# Shaping a minibinder against a Treponema toxin

A leucine lies among small and branched nonpolar side chains on a helical face of the target, a RelE/StbE family addiction module toxin from Treponema. Charged residues border this patch, and an 89-residue helical minibinder is modelled against it. Nothing here is measured in a laboratory: structures and binding effects alike are computed.

Target sequence: MAYKVRIADTAKANLDEIIRYIAEKLSNSKAAVSLLADFEKCKNNLKDLPYMYPLCNDTRLQKKGYRRFLFYKNYVALYSINDKGKIVNILHIFYAECDYAKSV

Starting binder: NDSEEEIERKMAEDMKFVARLVIRKVRRHPRENWTEELREVLRRFLKVIKDYERRLGDPETDDDEAQEYFQKLVEIFNKVDELIKEAKQ

The two are predicted to dock like this:
């Protein structure tokens, strides 16, 4: 059975800020579109393969079962799985791999 | 069902974001430099937008269909970007 993939308000805000900054402040529409397209592609995989991406490296997040996928170079999306409800929740989106555990 | 409504809302936002960037690129490109290939891609752009907007009013939700429209729009953006870059060289 396919999972339903939800995006938390915080993750939506993270992504919106990133793509708008790239498109508007950096005047790089190509990068913004590519980033968004890659995010959507990775997200779509979670419908059928919610466990395909690894657990977070951070011990606290890993203990909670949080997983992550990388997209468009160095962006990280953090997500959790509710197996009983068949729901994937995308919780946060960050640039730079080494700092995201402190922000959650 | 909150999850499906939320997915549809996100896809609508994604569609609007990419469409706005297509329009922005085209508005910055002088009309005297438009090729027939660019005009054809823009006709396809308008059709994708019209078809998607018609589907937004349809109570029958299909996430796979929304994904197809989004992918078509991304392909259109990439082609517009390519054609405009070629014209500048």
């Amino acid at each position: 059975m396919a999972y339903k993939v939800r995006i938390a308000d915080t993750a939506k805000a993270n992504l919106d800020e990133i793509i708008r900054y790239i498109a508007e402040k950096l005047s790089n529409s190509k990068a913004a579109v590519s980033l968004l397209a890659d995010f959507e592609k990775c997200k779509n995989n979670l419908k059928d393969l919610p466990y395909m991406y690894p657990l977070c490296n951070d011990t606290r997040l890993q203990k909670k079962g949080y997983r992550r996928f990388l997209f468009y170079k160095n962006y990280v999306a953090l997500y959790s799985i509710n197996d009983k409800g068949k729901i994937v929740n995308i919780l946060h989106i960050f640039y730079a791999e080494c700092d995201y555990a402190k922000s959650v | 069902n909150d999850s499906e409504e939320e997915i549809e809302r996100k896809m609508a936002e994604d569609m609007k974001f990419v469409a706005r960037l297509v329009i922005r690129k085209v508005r910055r490109h002088p009309r005297e430099n438009w090729t027939e290939e660019l005009r054809e891609v823009l006709r396809r752009f308008l059709k994708v937008i019209k078809d998607y907007e018609r589907r937004l009013g349809d109570p029958e939700t299909d996430d796979d269909e929304a994904q197809e429209y989004f992918q078509k729009l991304v392909e259109i953006f990439n082609k517009v970007d390519e054609l405009i870059k070629e014209a500048k060289q």

Every mutation is in the binder, and each design is built on and compared with the best design so far.

## 1. What do Ile7→Tyr, Asp14→Ile and Gln67→Glu do?

The design is predicted to bind far worse. The original residues touch the target's Val5, Leu36 and Asn44, respectively. The variant cannot be placed reliably, so its contacts cannot single out a cause.

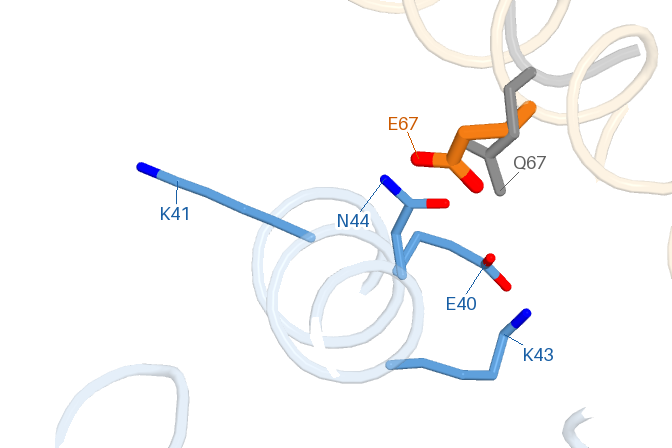
Gln67→Glu, with the old side chain gray, the new one orange, and target Glu40, Lys41, Lys43 and Asn44 blue. These views use one predicted model apiece and draw its polar contacts as dashes; the discussion ignores those that don't recur across predictions.

## 2. How does Phe77→Trp fare?

It is predicted to weaken binding. Either ring in helix 4 rests against target Ser29, Lys30 and Val33, but binder Leu21 and Arg24 lose their contacts with target Ala23. The larger ring may nudge helix 2 away.

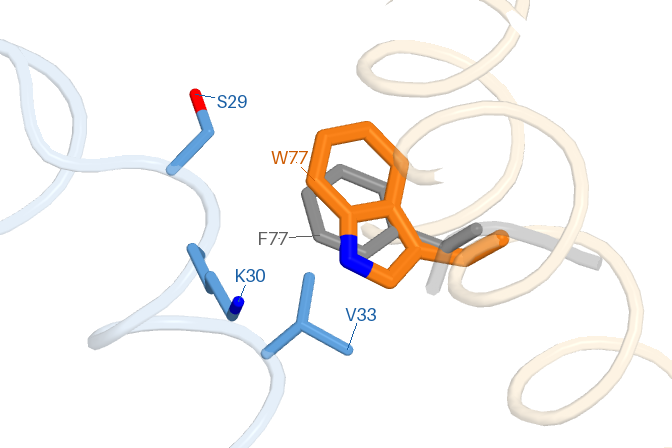
Phe77→Trp beside target Ser29, Lys30 and Val33.

## 3. What follows from Lys10→Met?

The predicted effect is negative. Methionine in helix 1 still touches target Ile7 but cannot keep lysine's salt bridge to target Glu40, a likely cost. Binder Leu21 also leaves target Ala23.

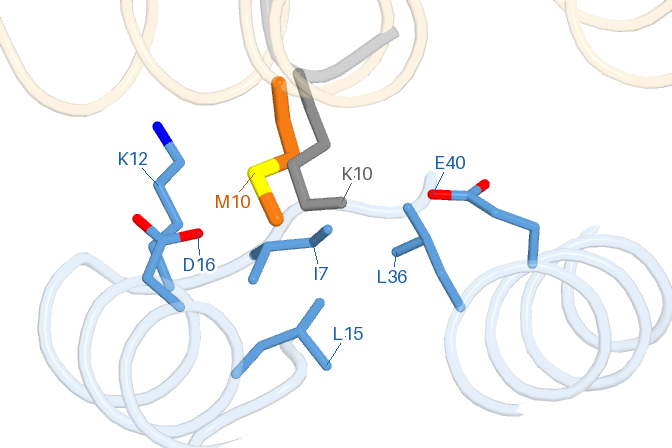
Lys10→Met with target residues including Ile7 and Glu40.

## 4. What about Ser3→Asp, Arg44→Lys and Asp63→Tyr?

Together they are predicted to weaken binding. Binder Asp3 gains a salt bridge to target Arg6, while position 44 stays off the interface. Binder Tyr63 trades a salt bridge with target Lys47 for packing there and a hydrogen bond to target Lys43. That trade, or packing lost at binder Lys10 and Phe17, may outweigh the gain.

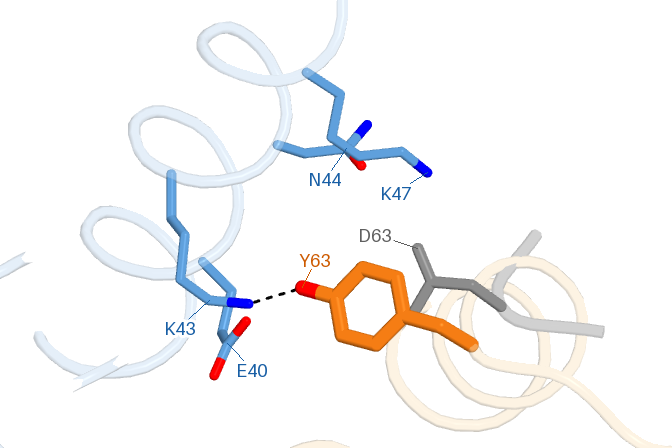
Asp63→Tyr near target Lys43 and Lys47.

## 5. How do Phe17→Leu, Asp64→Trp and Phe70→Leu fare?

The predicted effect is strongly negative. Gone are two rings that meet target Leu36 and an aspartate paired with target Lys47. No dependable arrangement emerges to show which loss matters.

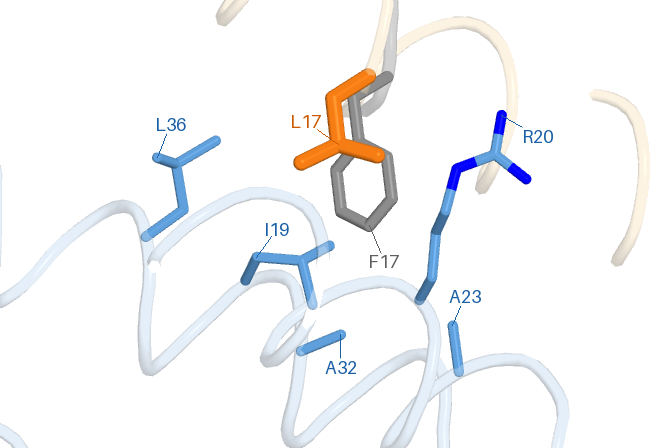
Phe17→Leu near target Ile19, Ala23, Ala32 and Leu36.

## 6. What does Leu46→Lys do?

This design is predicted to bind better and becomes the best design so far. Neither side chain at this helix 3 position makes lasting contact with the target, so contacts do not explain the gain.

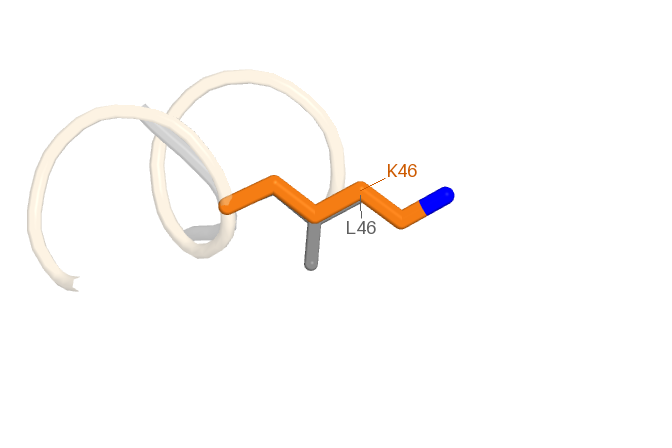
Leu46→Lys, with no target residue close enough to draw.

## 7. And Arg54→Glu?

Predicted binding is essentially unchanged, and the mutation is not kept. This charge reversal in helix 3 has no steady partner on the target before or after.

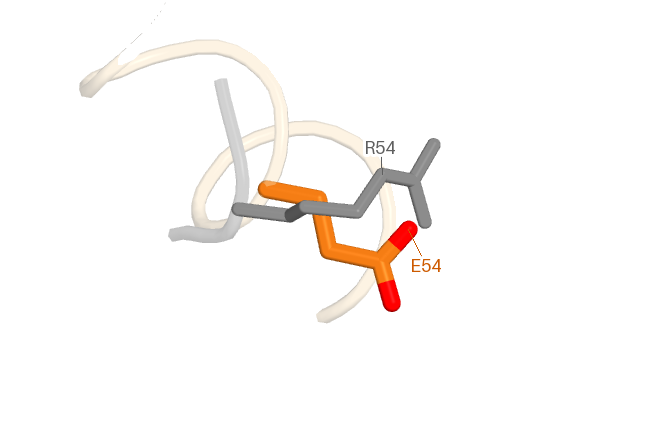
Arg54→Glu, with no target residue in range.

## 8. What happens with Phe17→Leu alone?

It is predicted to weaken binding greatly. In helix 2, leucine keeps target Ile19 and Leu36 and adds Leu15, but gives up Ala23 and Ala32. Binder Leu21 loses target Ala23 too. In this setting, the ring's reach toward the alanines seems important.

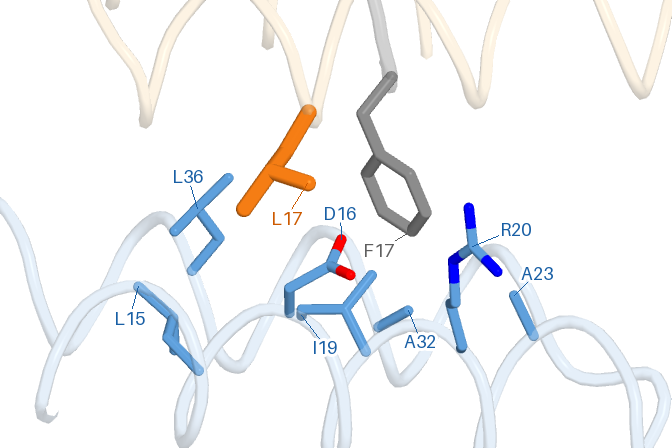
Phe17→Leu among target Leu15, Ile19, Ala23, Ala32 and Leu36.

## 9. What comes of Glu6→Ile, Leu21→Arg and Phe70→Tyr?

The variant is predicted to bind far worse. It removes a salt bridge partner for target Lys12, puts a charge where leucine meets target Ala23, and adds a hydroxyl to the ring on target Leu36 and Ala37. Any could hurt, but the new placement is too uncertain to tell.

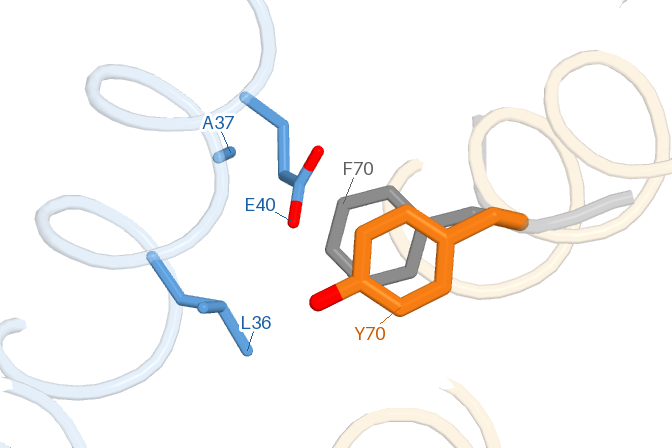
Phe70→Tyr, laid onto the earlier design's pose, by target Leu36, Ala37 and Glu40.

## 10. What do Phe17→Tyr, Leu21→Met and Asp64→Asn bring?

Their predicted effect is negative. Binder Tyr17 loses target Ala23 and Ala32, binder Met21 moves from target Ala23 and Ser29 to Val33, and neutral Asn64 forfeits the salt bridge to target Lys47. Each loss may contribute.

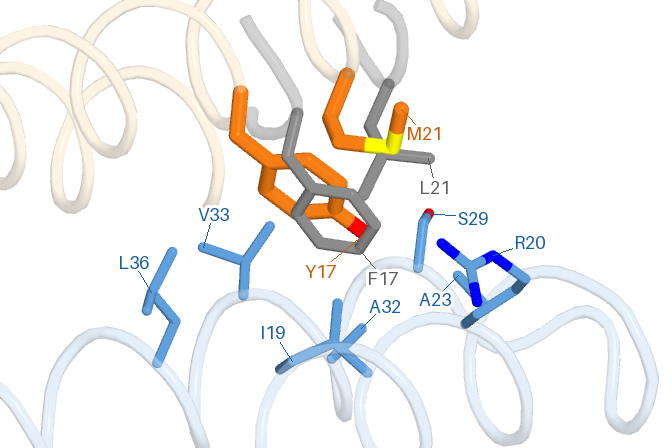
Phe17→Tyr and Leu21→Met near target Ile19, Ala23, Val33 and Leu36.

## 11. What about Asn1→Met, Asp14→Pro and Phe17→Leu?

They are predicted to strengthen binding, and all three are carried forward. The binder shifts: its Pro14 meets target Ile7, Phe39 and Glu40, its Leu17 meets target Leu15, Asp16 and Leu36, and its Val18 and Leu21 reach target Leu36 and Ile19. Position 1 stays free.

Removing aspartate beside target Glu40 may relieve repulsion, and the new seating may suit leucine at 17. No single mutation can take the credit, but the contrast with design 8 shows how much context matters.

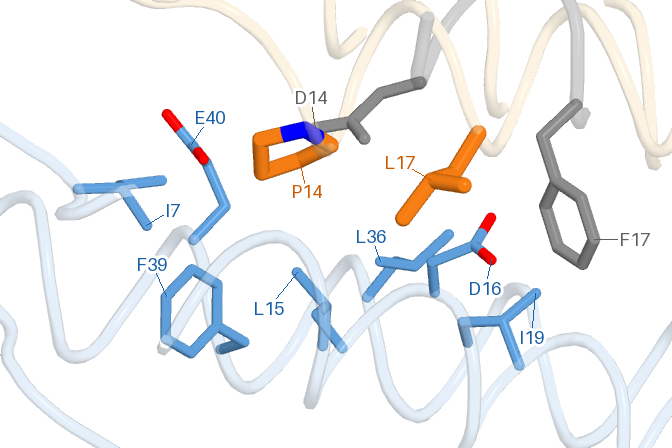
Phe17→Leu and Asp14→Pro near target Ile7, Leu15, Leu36, Phe39 and Glu40.

## 12. How do Asp2→Leu, Met15→Ala and Lys50→Glu fare?

The predicted effect is positive, making this the best design so far. None of these positions holds a steady target contact. Binder Gln67 gains target Asn44 while binder Pro14 and Leu21 shed some packing, which leaves the improvement largely unexplained.

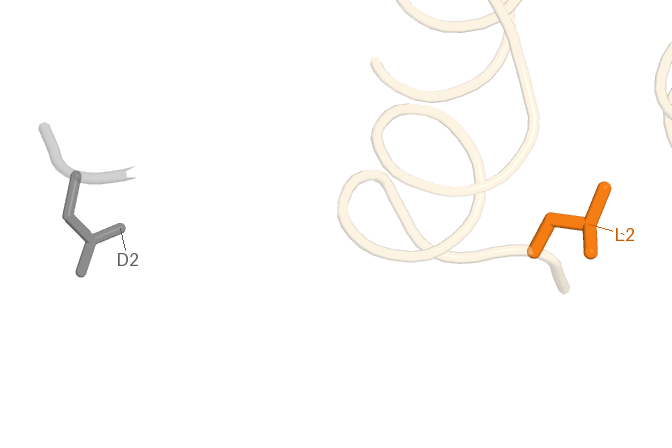
Asp2→Leu, with the old binder laid onto the new pose and no target residue nearby.

## 13. What follows from Trp34→Tyr, Thr35→Ser and Thr61→Ala?

The design is predicted to bind about as well, and these loop mutations are not kept. Positions 34 and 35 lie off the interface. Position 61 hydrogen-bonds to target Lys4 through its backbone, which alanine also supplies.

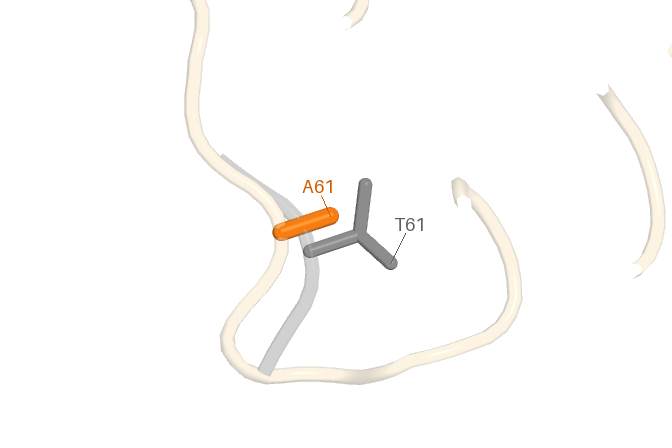
Thr61→Ala, with no target residue near enough to show.

## 14. What do Glu13→Lys, Leu17→Tyr and Leu21→Lys do?

They are predicted to weaken binding sharply. Binder Lys13 leaves target Lys12, Tyr17 loses target Leu15 and Asp16, and Lys21 swaps target Ile19 for Val33. The binder shifts, and its Arg24 loses a salt bridge to target Glu24. Added bulk and charge may unseat helix 2.

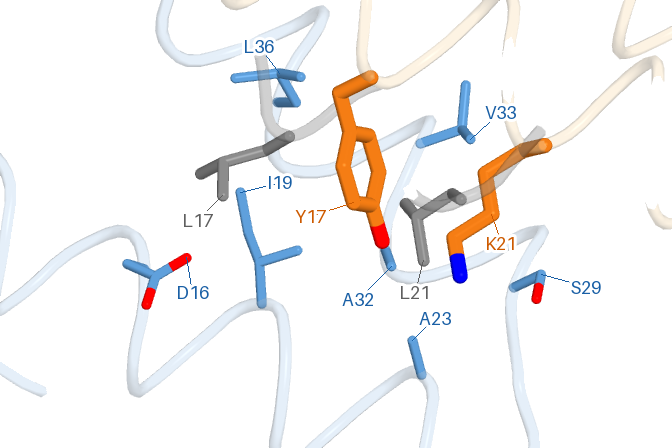
Leu17→Tyr and Leu21→Lys near target Ile19, Val33 and Leu36.

## 15. What happens with Leu21→Phe, Asp63→Ser and Val74→Ser?

This variant is predicted to bind far worse. Binder Phe21 spreads over target Asp16, Ile19, Arg20 and Glu24, but the binder shifts and its Val18 leaves target Leu36. Binder Ser63 loses target Lys47 and a hydrogen bond to the target's Val5 backbone. Binder Ser74 still touches target Val33, with less nonpolar surface. These losses apparently outweigh even new salt bridges from binder Arg24 and Arg28.

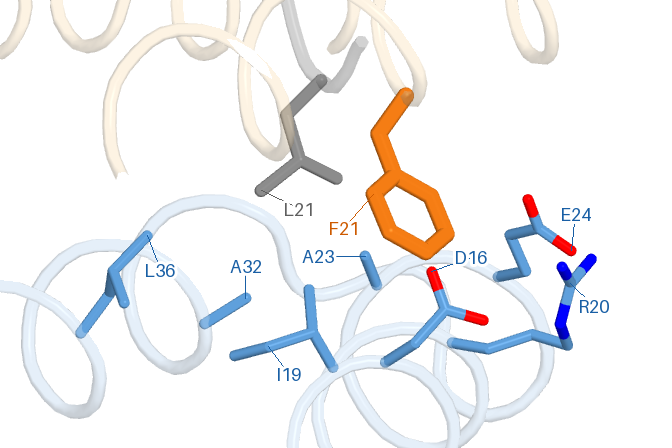
Leu21→Phe beside target Asp16, Ile19, Arg20 and Glu24.

## 16. What does Phe77→Tyr bring?

Its predicted effect is negative. The ring keeps its partners and adds a hydrogen bond to the backbone of target Lys30, while binder Gln67 loses target Asn44. As with tryptophan, a larger side chain here may disturb packing elsewhere.

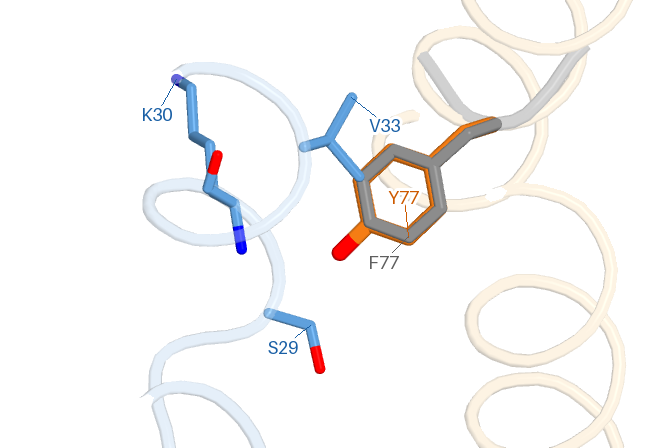
Phe77→Tyr against target Ser29, Lys30 and Val33.

## 17. What comes of Leu17→Lys, Val18→Met and Phe70→Tyr?

The design is predicted to bind much worse. All three original residues touch target Leu36, and the variant finds no trustworthy placement. Burying lysine's charge is one plausible, unisolated cause.

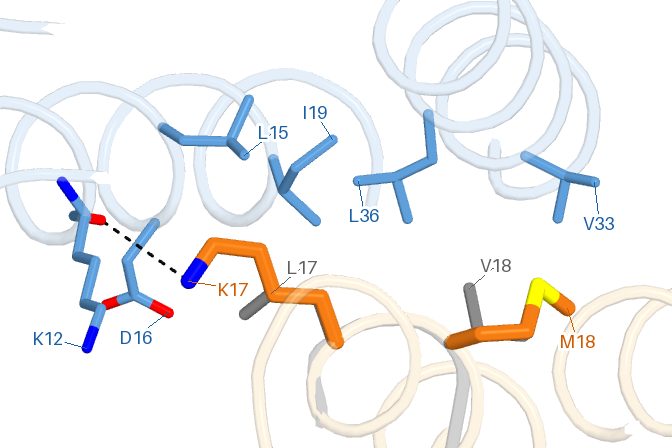
Leu17→Lys and Val18→Met near target Leu15, Ile19 and Leu36.

## 18. How do Phe70→Val, Asp81→Gln and Lys85→Asp fare?

They are predicted to weaken binding. Binder Val70 keeps target Glu40 but falls short of Leu36 and Ala37. Position 81 still only grazes target Lys30, and binder Phe77 loses it. Removing the like charge of binder Lys85 near that lysine seems too little to offset the lost packing.

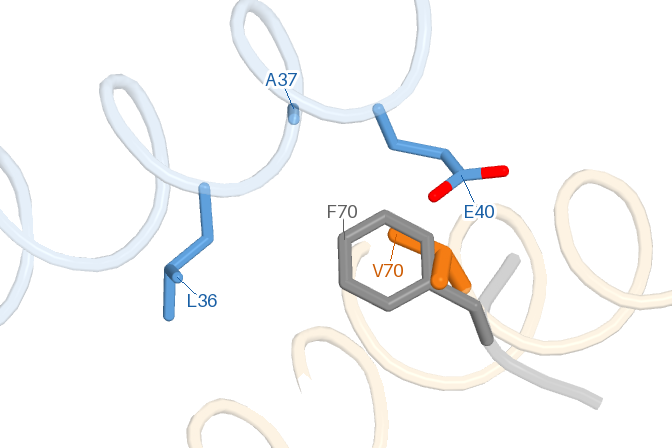
Phe70→Val with target Leu36, Ala37 and Glu40.

## Which design comes out best?

Design 12 does, and it is predicted to bind far better than the start. It carries Asn1→Met, Asp2→Leu, Asp14→Pro, Met15→Ala, Phe17→Leu, Leu46→Lys and Lys50→Glu.

Final binder: MLSEEEIERKMAEPAKLVARLVIRKVRRHPRENWTEELREVLRRFKKVIEDYERRLGDPETDDDEAQEYFQKLVEIFNKVDELIKEAKQ

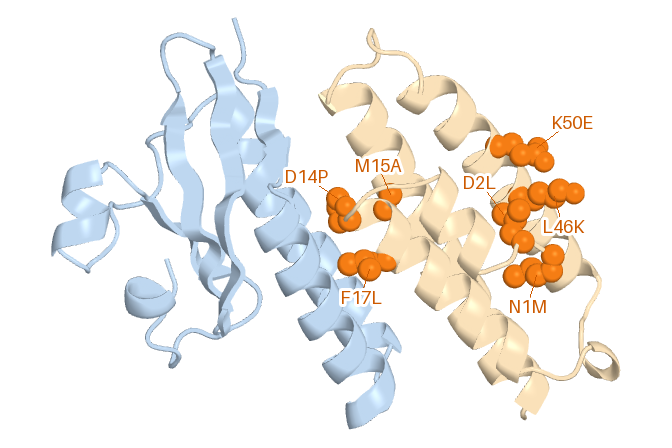
The whole final complex, with the target pale blue, the binder pale orange and the changed side chains as orange spheres.

## What does this target want from a binder?

The predictions favor nonpolar cover around target Leu36. Binder helix 2 supplies Leu17, Val18 and Leu21 against target Leu15, Ile19 and Leu36. Leucine at 17 is favored only in the shifted arrangement that includes Pro14; before that shift, phenylalanine is preferred. Helix 4 supplies Phe70, Val74 and Phe77 along the target helix from Ser29 to Glu40, with phenylalanine at 77 preferred over tryptophan and tyrosine.

At the rim, the favored design keeps Asp63 and Asp64 near target Lys47, pairs Arg24 with target Glu24, and retains Lys10. The predictions argue against charges at binder positions 17 and 21, a smaller or hydroxyl-bearing side chain at 70, and removing the acids at 63 and 64, although these warnings all come from combined mutations.